# Nanobody mutations at an acidic and hydrophobic site on a carboxymuconolactone decarboxylase-like protein

A site that mixes carboxylates with hydrophobic side chains asks a binder to do two things at once: cover the nonpolar surface, and leave the acidic groups with either water or a polar partner. This site, formed by helices and a C-terminal loop, belonged to a carboxymuconolactone decarboxylase-like domain-containing protein from Actinomycetes. All structures here were modeled, and every effect on binding was predicted from them rather than measured.

Target sequence: MTAMTQRMKFWGRMSAFARAQLRLTTAAKEGLGDPVLAELVVLRASQLNRCAFCIDMHVTNLREAGVGPRRIDLLPAWEESGDLYTARERAALALTEAVTVLTDGFVPDAVYARAAAHFDETELAHLIAVIVAINNWNRVNVTVRQPPGEEL

Starting nanobody: EVQLVESGGGVVQPGRSLRLSCAASGFFVAFSTLHWVRQAPGKGLEWIGNIKRVGTANYNPSLKSLVTISRDDSTNTLYLQMNSLRAEDTAIYYCARVPPYVVSVPYDIDGFDSWGKGTLVTVSS

A model of the two together, with the target as the first chain:
């Protein structure tokens, strides 16, 4: 089988952009205060964008953090998974869906209000930033066909 | 190419503090599990601790009150802060990386794919 060939070593070629993207990522996560929540959000966004590299990375991160296999495996169906995710996590995941698949309904008032009920304004701003930051990573990596498991 | 370069070692008096740096290139520290390990003269390797990909640090229980591991994603650098240094802390200090997509296990130093050259810390009067 002919493997899909990586198109470009983007992150090495664009080192200043890479550093800026890392700063954005760090700034976004800093105020959220819940590393597992952040990883669930970025994994879900990565699944929606079908970014193999990012899915592989964030599954590994969740496993290393001690998150059980059911919470990782059932994430694509989080809506159907009841209390496997907390109400706060479910609110964040709903926002992740809306912001990631933006033009499929934009960000409905109900989705935003649900997030606002579980995140104070500062936390919510960080959550929005986390979703936006991972979408940038996803878009570059899908565009250049970054292979899962390989160095950026 | 993946590279790790330790610095900040030297001669220091007992009771003082020292911060070691590990400059990384060829990969992002932000997405990596990184470890500190040391080797005292005539002794085997001793695991100091790690910082996991999600940013949580774990420490050898015998050292946890004396050391702090951190990283600076913007400078791609790992740090080891050591406090209240003792003569027995004299050692070569190494930073090391777990291969991508391998879940790191504390104390398991056989799983590293890259090591630095080490930096010598000598604690003496």
């Amino acid at each position: 089988m002919t493997a899909m060939t990586q198109r470009m070593k983007f992150w090495g070629r664009m080192s200043a952009f890479a550093r800026a993207q890392l700063r954005l990522t760090t700034a976004a996560k800093e105020g959220l205060g819940d590393p597992v929540l952040a990883e669930l959000v970025v994994l879900r966004a990565s699944q929606l964008n079908r970014c193999a590299f990012c899915i592989d990375m964030h599954v590994t991160n969740l496993r290393e953090a001690g998150v059980g296999p059911r919470r990782i495996d059932l994430l694509p169906a989080w809506e159907e998974s009841g209390d496997l995710y907390t109400a706060r996590e479910r609110a964040a995941l709903a926002l992740t869906e809306a912001v990631t698949v933006l033009t499929d309904g934009f960000v409905p008032d109900a989705v935003y209000a649900r997030a606002a009920a579980h995140f104070d304004e500062t936390e919510l701003a960080h959550l929005i930033a986390v979703i936006v930051a991972i979408n940038n990573w996803n878009r570059v990596n899908v565009t250049v066909r970054q292979p899962p498991g390989e160095e950026l | 190419e993946v590279q790790l370069v330790e610095s900040g070692g030297g001669v220091v008096q007992p009771g003082r503090s020292l911060r070691l740096s590990c400059a990384a290139s060829g990969f992002f520290v932000a997405f990596s599990t990184l470890h500190w390990v040391r080797q005292a003269p005539g002794k085997g390797l001793e695991w100091i601790g790690n910082i996991k990909r999600v940013g949580t640090a774990n420490y050898n229980p015998s050292l946890k009150s004396l050391v702090t591991i951190s990283r600076d994603d913007s400078t791609n650098t790992l740090y080891l802060q050591m406090n209240s240094l003792r003569a027995e802390d004299t050692a070569i200090y190494y930073c090391a990386r777990v291969p991508p997509y391998v879940v790191s296990v504390p104390y398991d130093i056989d799983g590293f794919d890259s090591w630095g050259k080490g930096t010598l810390v000598t604690v003496s009067s």

Numbering runs sequentially along each chain, without an antibody scheme. At the start, the binder's CDR1 lay against target A18, L22, M57, W137 and L152, all three CDRs reached target E64, and CDR3 extended to target E151. Each step mutated the current lead, the best nanobody up to that point, and was compared with it.

## Step 1: F27Y+R53K

In CDR1, F27 only grazed target E151. In CDR2, R53 lay against target N61 and E64, holding the latter through a salt bridge and a backbone hydrogen bond. Predicted affinity fell, and the variant had no reliable pose. Lysine preserved the charge, so arginine's shape may have mattered, though F27Y could also have contributed.

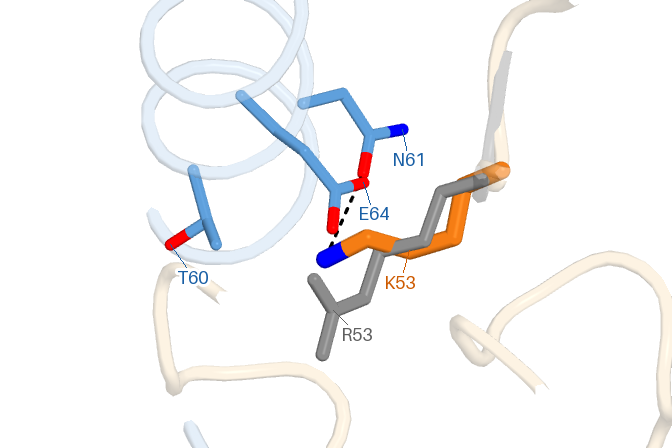
R53K beside target T60, N61 and E64, with the old side chain gray, the new one orange and target residues blue. Each close-up shows one of several predicted models, with close polar atoms joined by dashes; the text counts only contacts that most of the models share.

## Step 2: K52H+V103G

K52 in CDR2 rested on target E64 and hydrogen-bonded to its backbone, while V103 in CDR3 covered target R63 and E64. The pair lowered predicted affinity. The complex could not be modeled with confidence, but shortening both side chains plausibly left this stretch of helix less well covered.

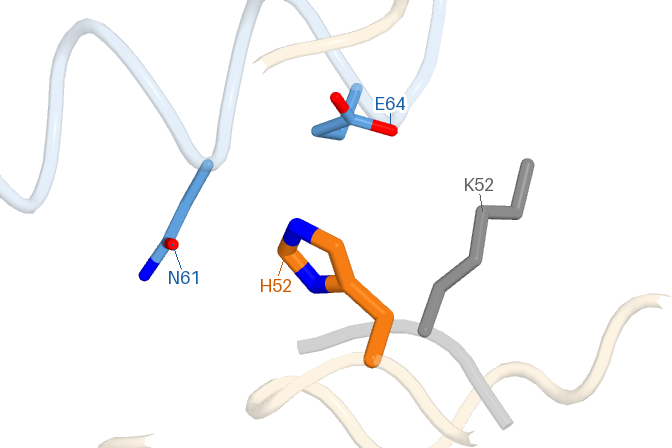
K52H near target N61 and E64.

## Step 3: F28Y+T33R

Both positions lay in CDR1, where F28 contacted target A18, L22 and L152, and T33 hydrogen-bonded to target E64. Predicted affinity dropped, and the binder's placement became uncertain. A hydroxyl against nonpolar surface or a long arginine in a threonine's space could have been responsible.

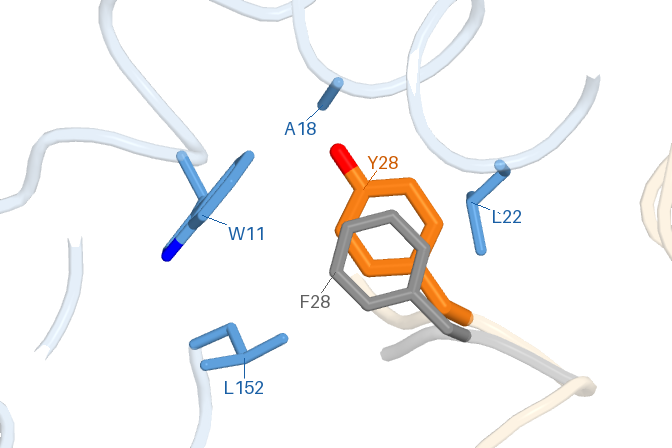
F28Y among target W11, A18, L22 and L152.

## Step 4: S32A+T33A

S32 in CDR1 had no persistent target contact, whereas its neighbor T33 touched and hydrogen-bonded to target E64. Predicted affinity rose sharply, and the double mutant became the current lead.

A32 remained out of contact, A33 only brushed target E64, and binder S104 now packed against that glutamate. Smaller side chains may have let the loops settle better around it, outweighing the lost hydrogen bond. Neither alanine was tested alone.

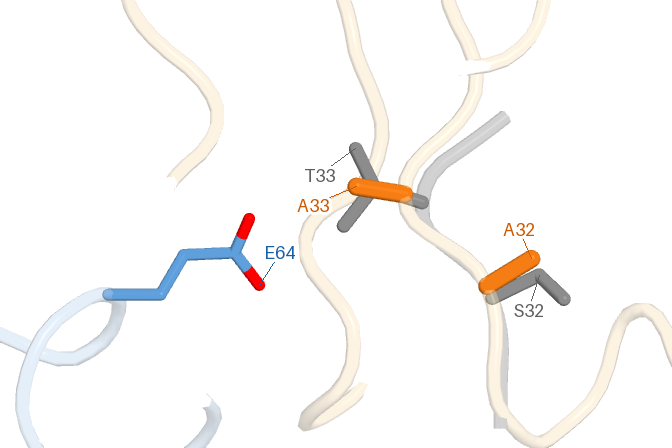
S32A+T33A with target E64.

## Step 5: Y101N

The ring of Y101 in CDR3 lay against target D56, M57 and G149. Asparagine raised predicted affinity and was carried forward. It made only light contact with target D56, T60 and G149. Since less packing gave a better result, a compact polar group probably suited the space beside the aspartate better than a bulky ring.

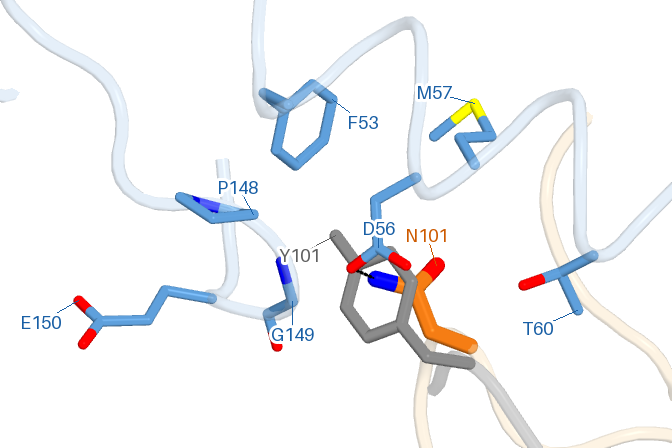
Y101N with target D56, M57, T60, G149 and their neighbors.

## Step 6: R53H+S104Y

R53 supplied the salt bridge to target E64, which S104 in CDR3 also engaged through packing and a backbone hydrogen bond. A large fall in predicted affinity followed, with no dependable pose. Histidine is shorter than arginine and mostly neutral, and tyrosine is much larger than serine, so either could have disturbed the fit around the glutamate.

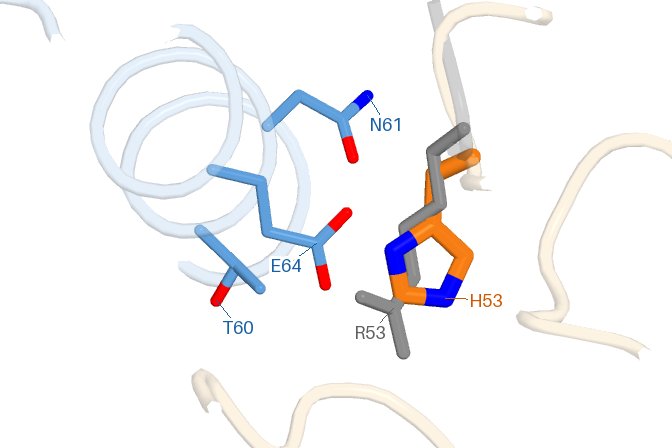
R53H next to target T60, N61 and E64.

## Step 7: F31V+R97S

F31 in CDR1 sat against target L22, M57, W137 and L152, and R97 in CDR3 formed a salt bridge with target E151. Predicted affinity fell steeply.

V31 reached only target M57, and S97 made no lasting contact. Binder F27 and P100 gained contact with target E151, and binder V54 with target P35, but these apparently could not offset the combined loss of the ring and the charge pair.

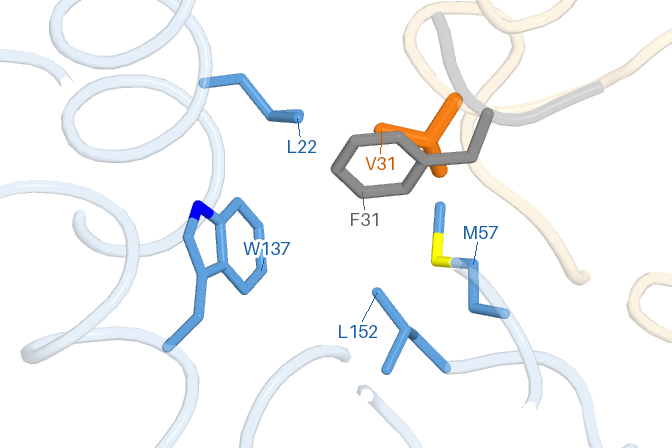
F31V facing target L22, M57, W137 and L152.

## Step 8: F31I+N101T

F31 spanned the target's hydrophobic patch, while N101 lightly touched target D56, T60 and G149. Predicted affinity declined. I31 retained only target M57, and T101 rested on target G149. As with valine, a branched aliphatic side chain seemed unable to match the ring's reach, although the threonine's share of the effect was unknown.

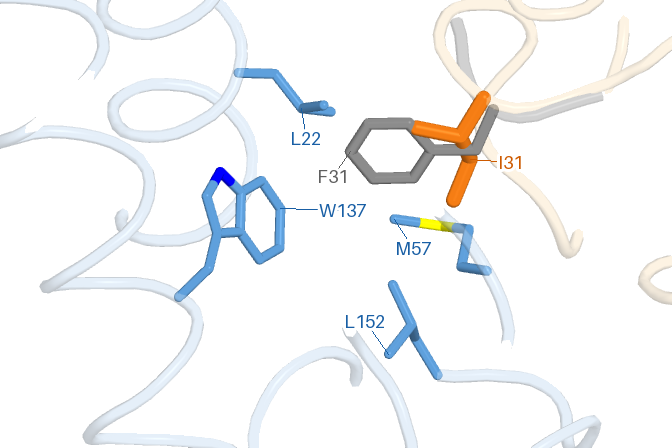
F31I with target L22, M57, W137 and L152.

## Step 9: F31Y

This mutation added a hydroxyl to the ring that contacted target L22, M57, W137 and L152. On its own, it lowered predicted affinity greatly. Y31 lost target L152 but kept the other contacts. The likely cost was fitting a polar group into a nonpolar space with no hydrogen bond to repay the loss of water.

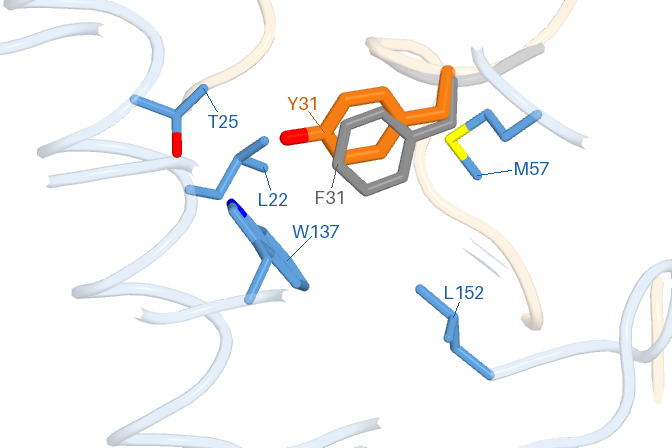
F31Y among target L22, T25, M57, W137 and L152.

## Step 10: R53K+V54I

In CDR2, R53 engaged target N61 and E64, and V54 leaned on target E39 and A65. Predicted affinity fell far below that of the current lead.

K53 still touched target N61 but lost every interaction with target E64. I54 kept the valine's contacts and added target N61. That pattern pointed to the lysine as the likelier cause, suggesting that positive charge alone could not replace arginine's reach and geometry.

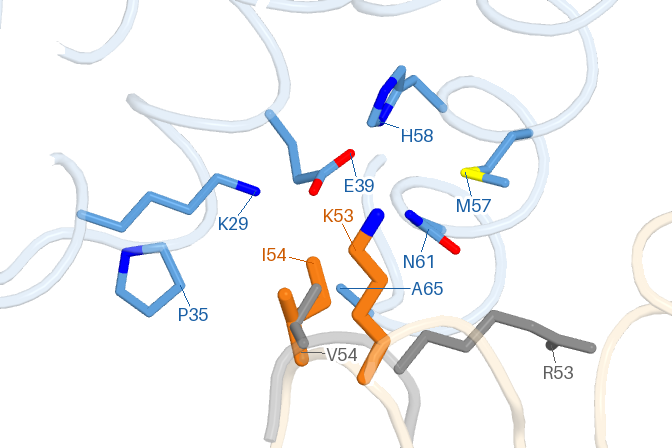
R53K+V54I with nearby target residues including P35, E39, N61 and A65.

## Step 11: V103R+S104N

These CDR3 neighbors both lay against target E64, with S104 also making a backbone hydrogen bond. The result was a steep drop in predicted affinity. R103 found no stable partner, while N104 still touched and hydrogen-bonded to the glutamate. Losing the valine's compact packing may have mattered, and the added positive charge formed no salt bridge despite the acidic surroundings.

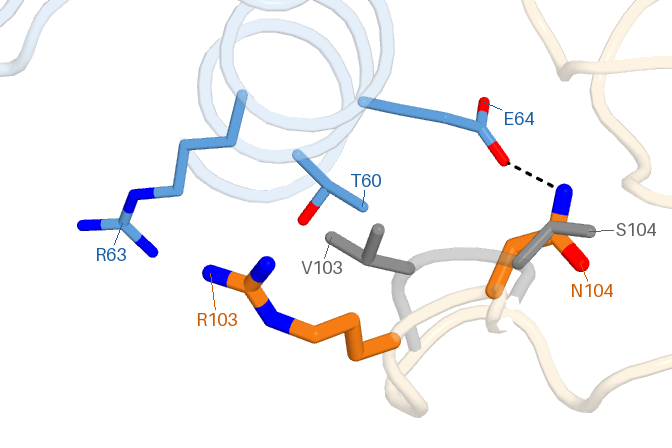
V103R+S104N beside target T60, R63 and E64.

## Step 12: V54Y+P100K

V54 contacted target E39 and A65, and P100 in CDR3 skimmed target G149 and E151. Together the mutations cut predicted affinity substantially.

Y54 exchanged target E39 for P35, while K100 lay along target G149, E150 and E151, forming a salt bridge with the last. These contacts did not explain the fall. Tyrosine's bulk or the loss of proline's rigidity were possible causes.

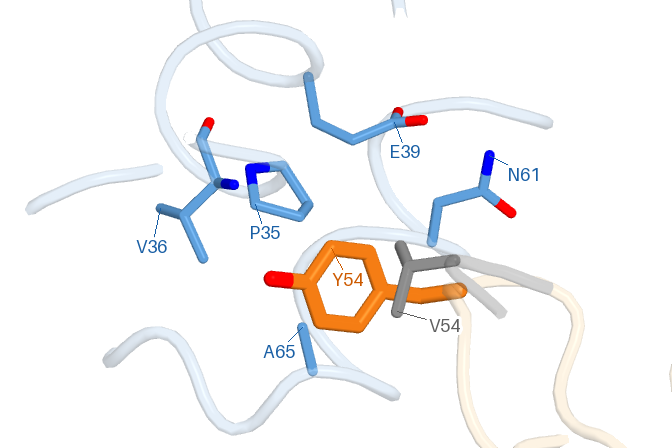
V54Y near target P35, V36, E39, N61 and A65.

## Step 13: F31Y+R53Y

Tyrosine replaced both F31, on the patch around target W137, and R53, the salt-bridge partner of target E64. Predicted affinity fell heavily, and no trustworthy pose emerged. F31Y had already been costly alone, so any further penalty from removing the arginine could not be separated out.

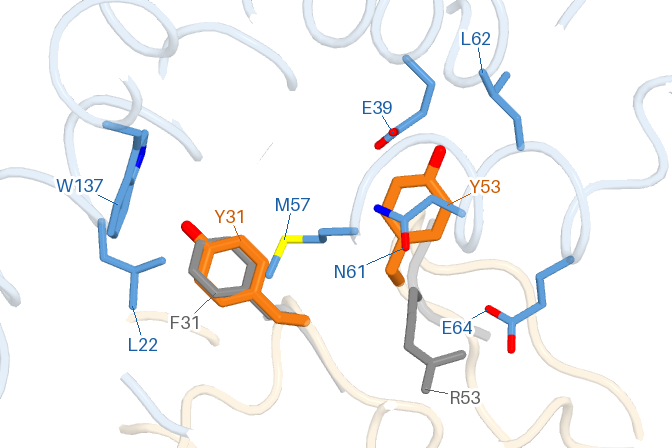
F31Y+R53Y laid onto the earlier design's pose, with target residues including L22, M57, N61, E64 and W137.

## Step 14: V54S+N101E

V54 covered target E39 and A65, while N101 sat at the edge of target D56, T60 and G149. The variant showed a large loss of predicted affinity and could not be placed with confidence. Glutamate may have been repelled by target D56, and serine would have offered less nonpolar surface than valine.

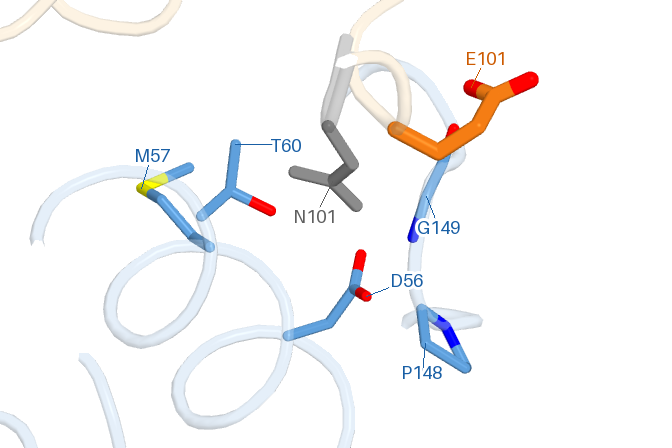
N101E with target D56, M57, T60, P148 and G149.

## Step 15: K52M+V54I

In the current lead, K52 rested on target E64 without its initial hydrogen bond, and V54 touched target E39 and A65. Predicted affinity rose, and both mutations were kept.

M52 reached target A65 as well as E64, and I54 added target P35 to the valine's contacts. Broader nonpolar packing on either side of binder R53 probably helped, though neither mutation was isolated. The presence of V54I here also strengthened the case against R53K in step 10.

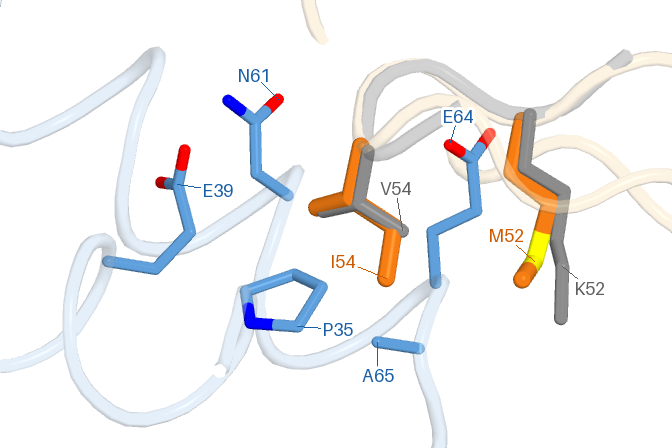
K52M+V54I against target P35, E39, N61, E64 and A65.

## Step 16: R53T+V103Q

R53 touched target N61 and paired with target E64, and V103 lay across target R63 and E64. Predicted affinity dropped sharply.

T53 hydrogen-bonded to target N61 but no longer reached the glutamate, whereas Q103 kept the valine's partners. Packing also disappeared between binder M52 and target A65, and between binder S104 and target E64. Removing the arginine may therefore have loosened its surroundings too.

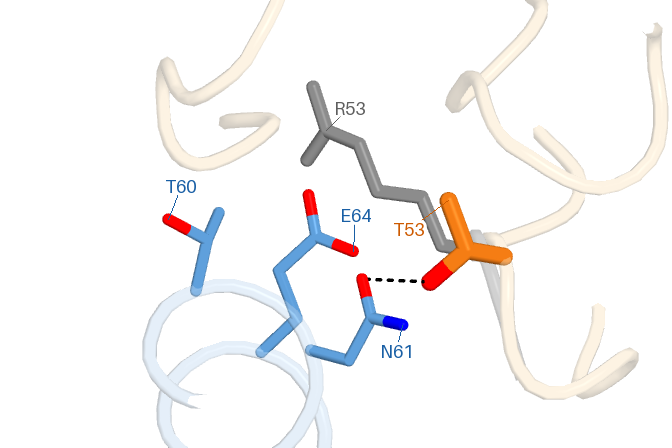
R53T beside target T60, N61 and E64.

## Step 17: P100T+N101S

P100 grazed target G149 and E151. In the current lead, N101 hydrogen-bonded to target D56 and rested against it and target G149. Predicted affinity was essentially unchanged, and the pair was not adopted. S101 kept the bond to the aspartate, and T100 formed one with the backbone of target G149. Serine appeared able to fill asparagine's role, at least alongside this threonine.

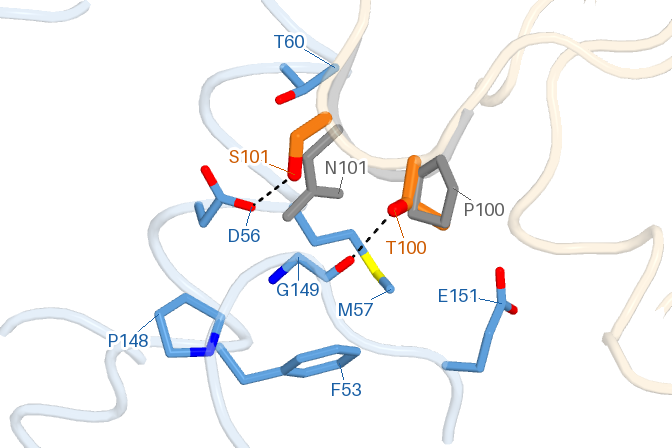
P100T+N101S with target D56, G149, E151 and surrounding residues.

## Step 18: P100F

Phenylalanine replaced the CDR3 proline that lay just within reach of target G149 and E151. Predicted affinity held about level, so the current lead stayed.

F100 spread over target F53, M57, G149, E150 and E151, and binder N101 gained a hydrogen bond to target T60. The contacts did not explain the lack of gain, although greater loop flexibility might have offset them.

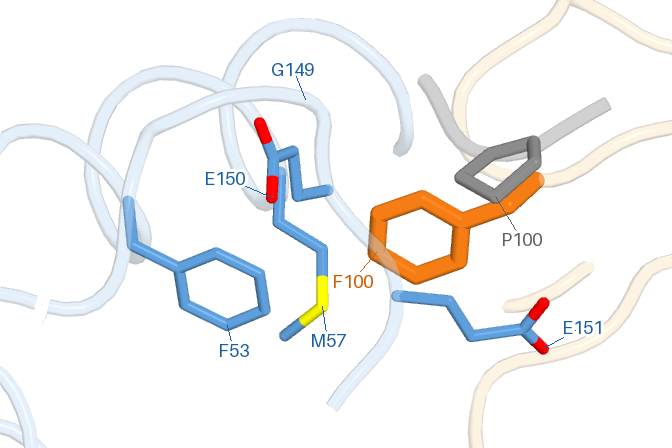
P100F among target F53, M57, G149, E150 and E151.

## S32A+T33A+K52M+V54I+Y101N and what the predictions favored

The best design in the series combined the mutations from steps 4, 5 and 15. Its interface was modeled with confidence, and its predicted affinity was far above that of the starting nanobody.

Final nanobody: EVQLVESGGGVVQPGRSLRLSCAASGFFVAFAALHWVRQAPGKGLEWIGNIMRIGTANYNPSLKSLVTISRDDSTNTLYLQMNSLRAEDTAIYYCARVPPNVVSVPYDIDGFDSWGKGTLVTVSS

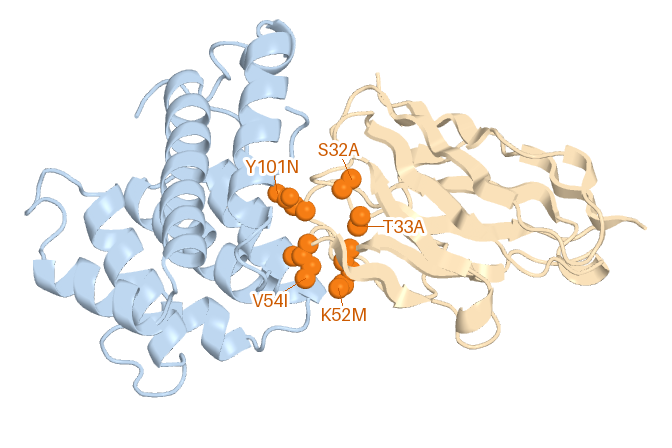
The whole final complex, with the target pale blue, the binder pale orange and side chains that differ from the start as orange spheres.

The predictions favored a binder anchored by F31 on target L22, M57, W137 and L152, and by R53 on target N61 and E64. Position 31 called for phenylalanine: tyrosine was costly by itself, and valine and isoleucine covered less of the patch. Every variant lacking R53 lost predicted affinity, although each carried a second mutation. Binder V103 and S104 added packing around target E64, and binder R97 paired with target E151, but these too were changed only in pairs.

Around those anchors, the predictions favored alanines at binder positions 32 and 33, medium-sized nonpolar side chains at 52 and 54, and a small, neutral hydrogen-bonding residue at 101, facing target D56. Binder position 100 accepted threonine or phenylalanine without clear benefit. The models argued against replacing F31 or R53 and, less directly, against bulk at binder positions 33, 54 and 104, glycine or arginine at 103, and a negative charge at 101. They favored side chains of fitting size and polarity over those that merely added contacts.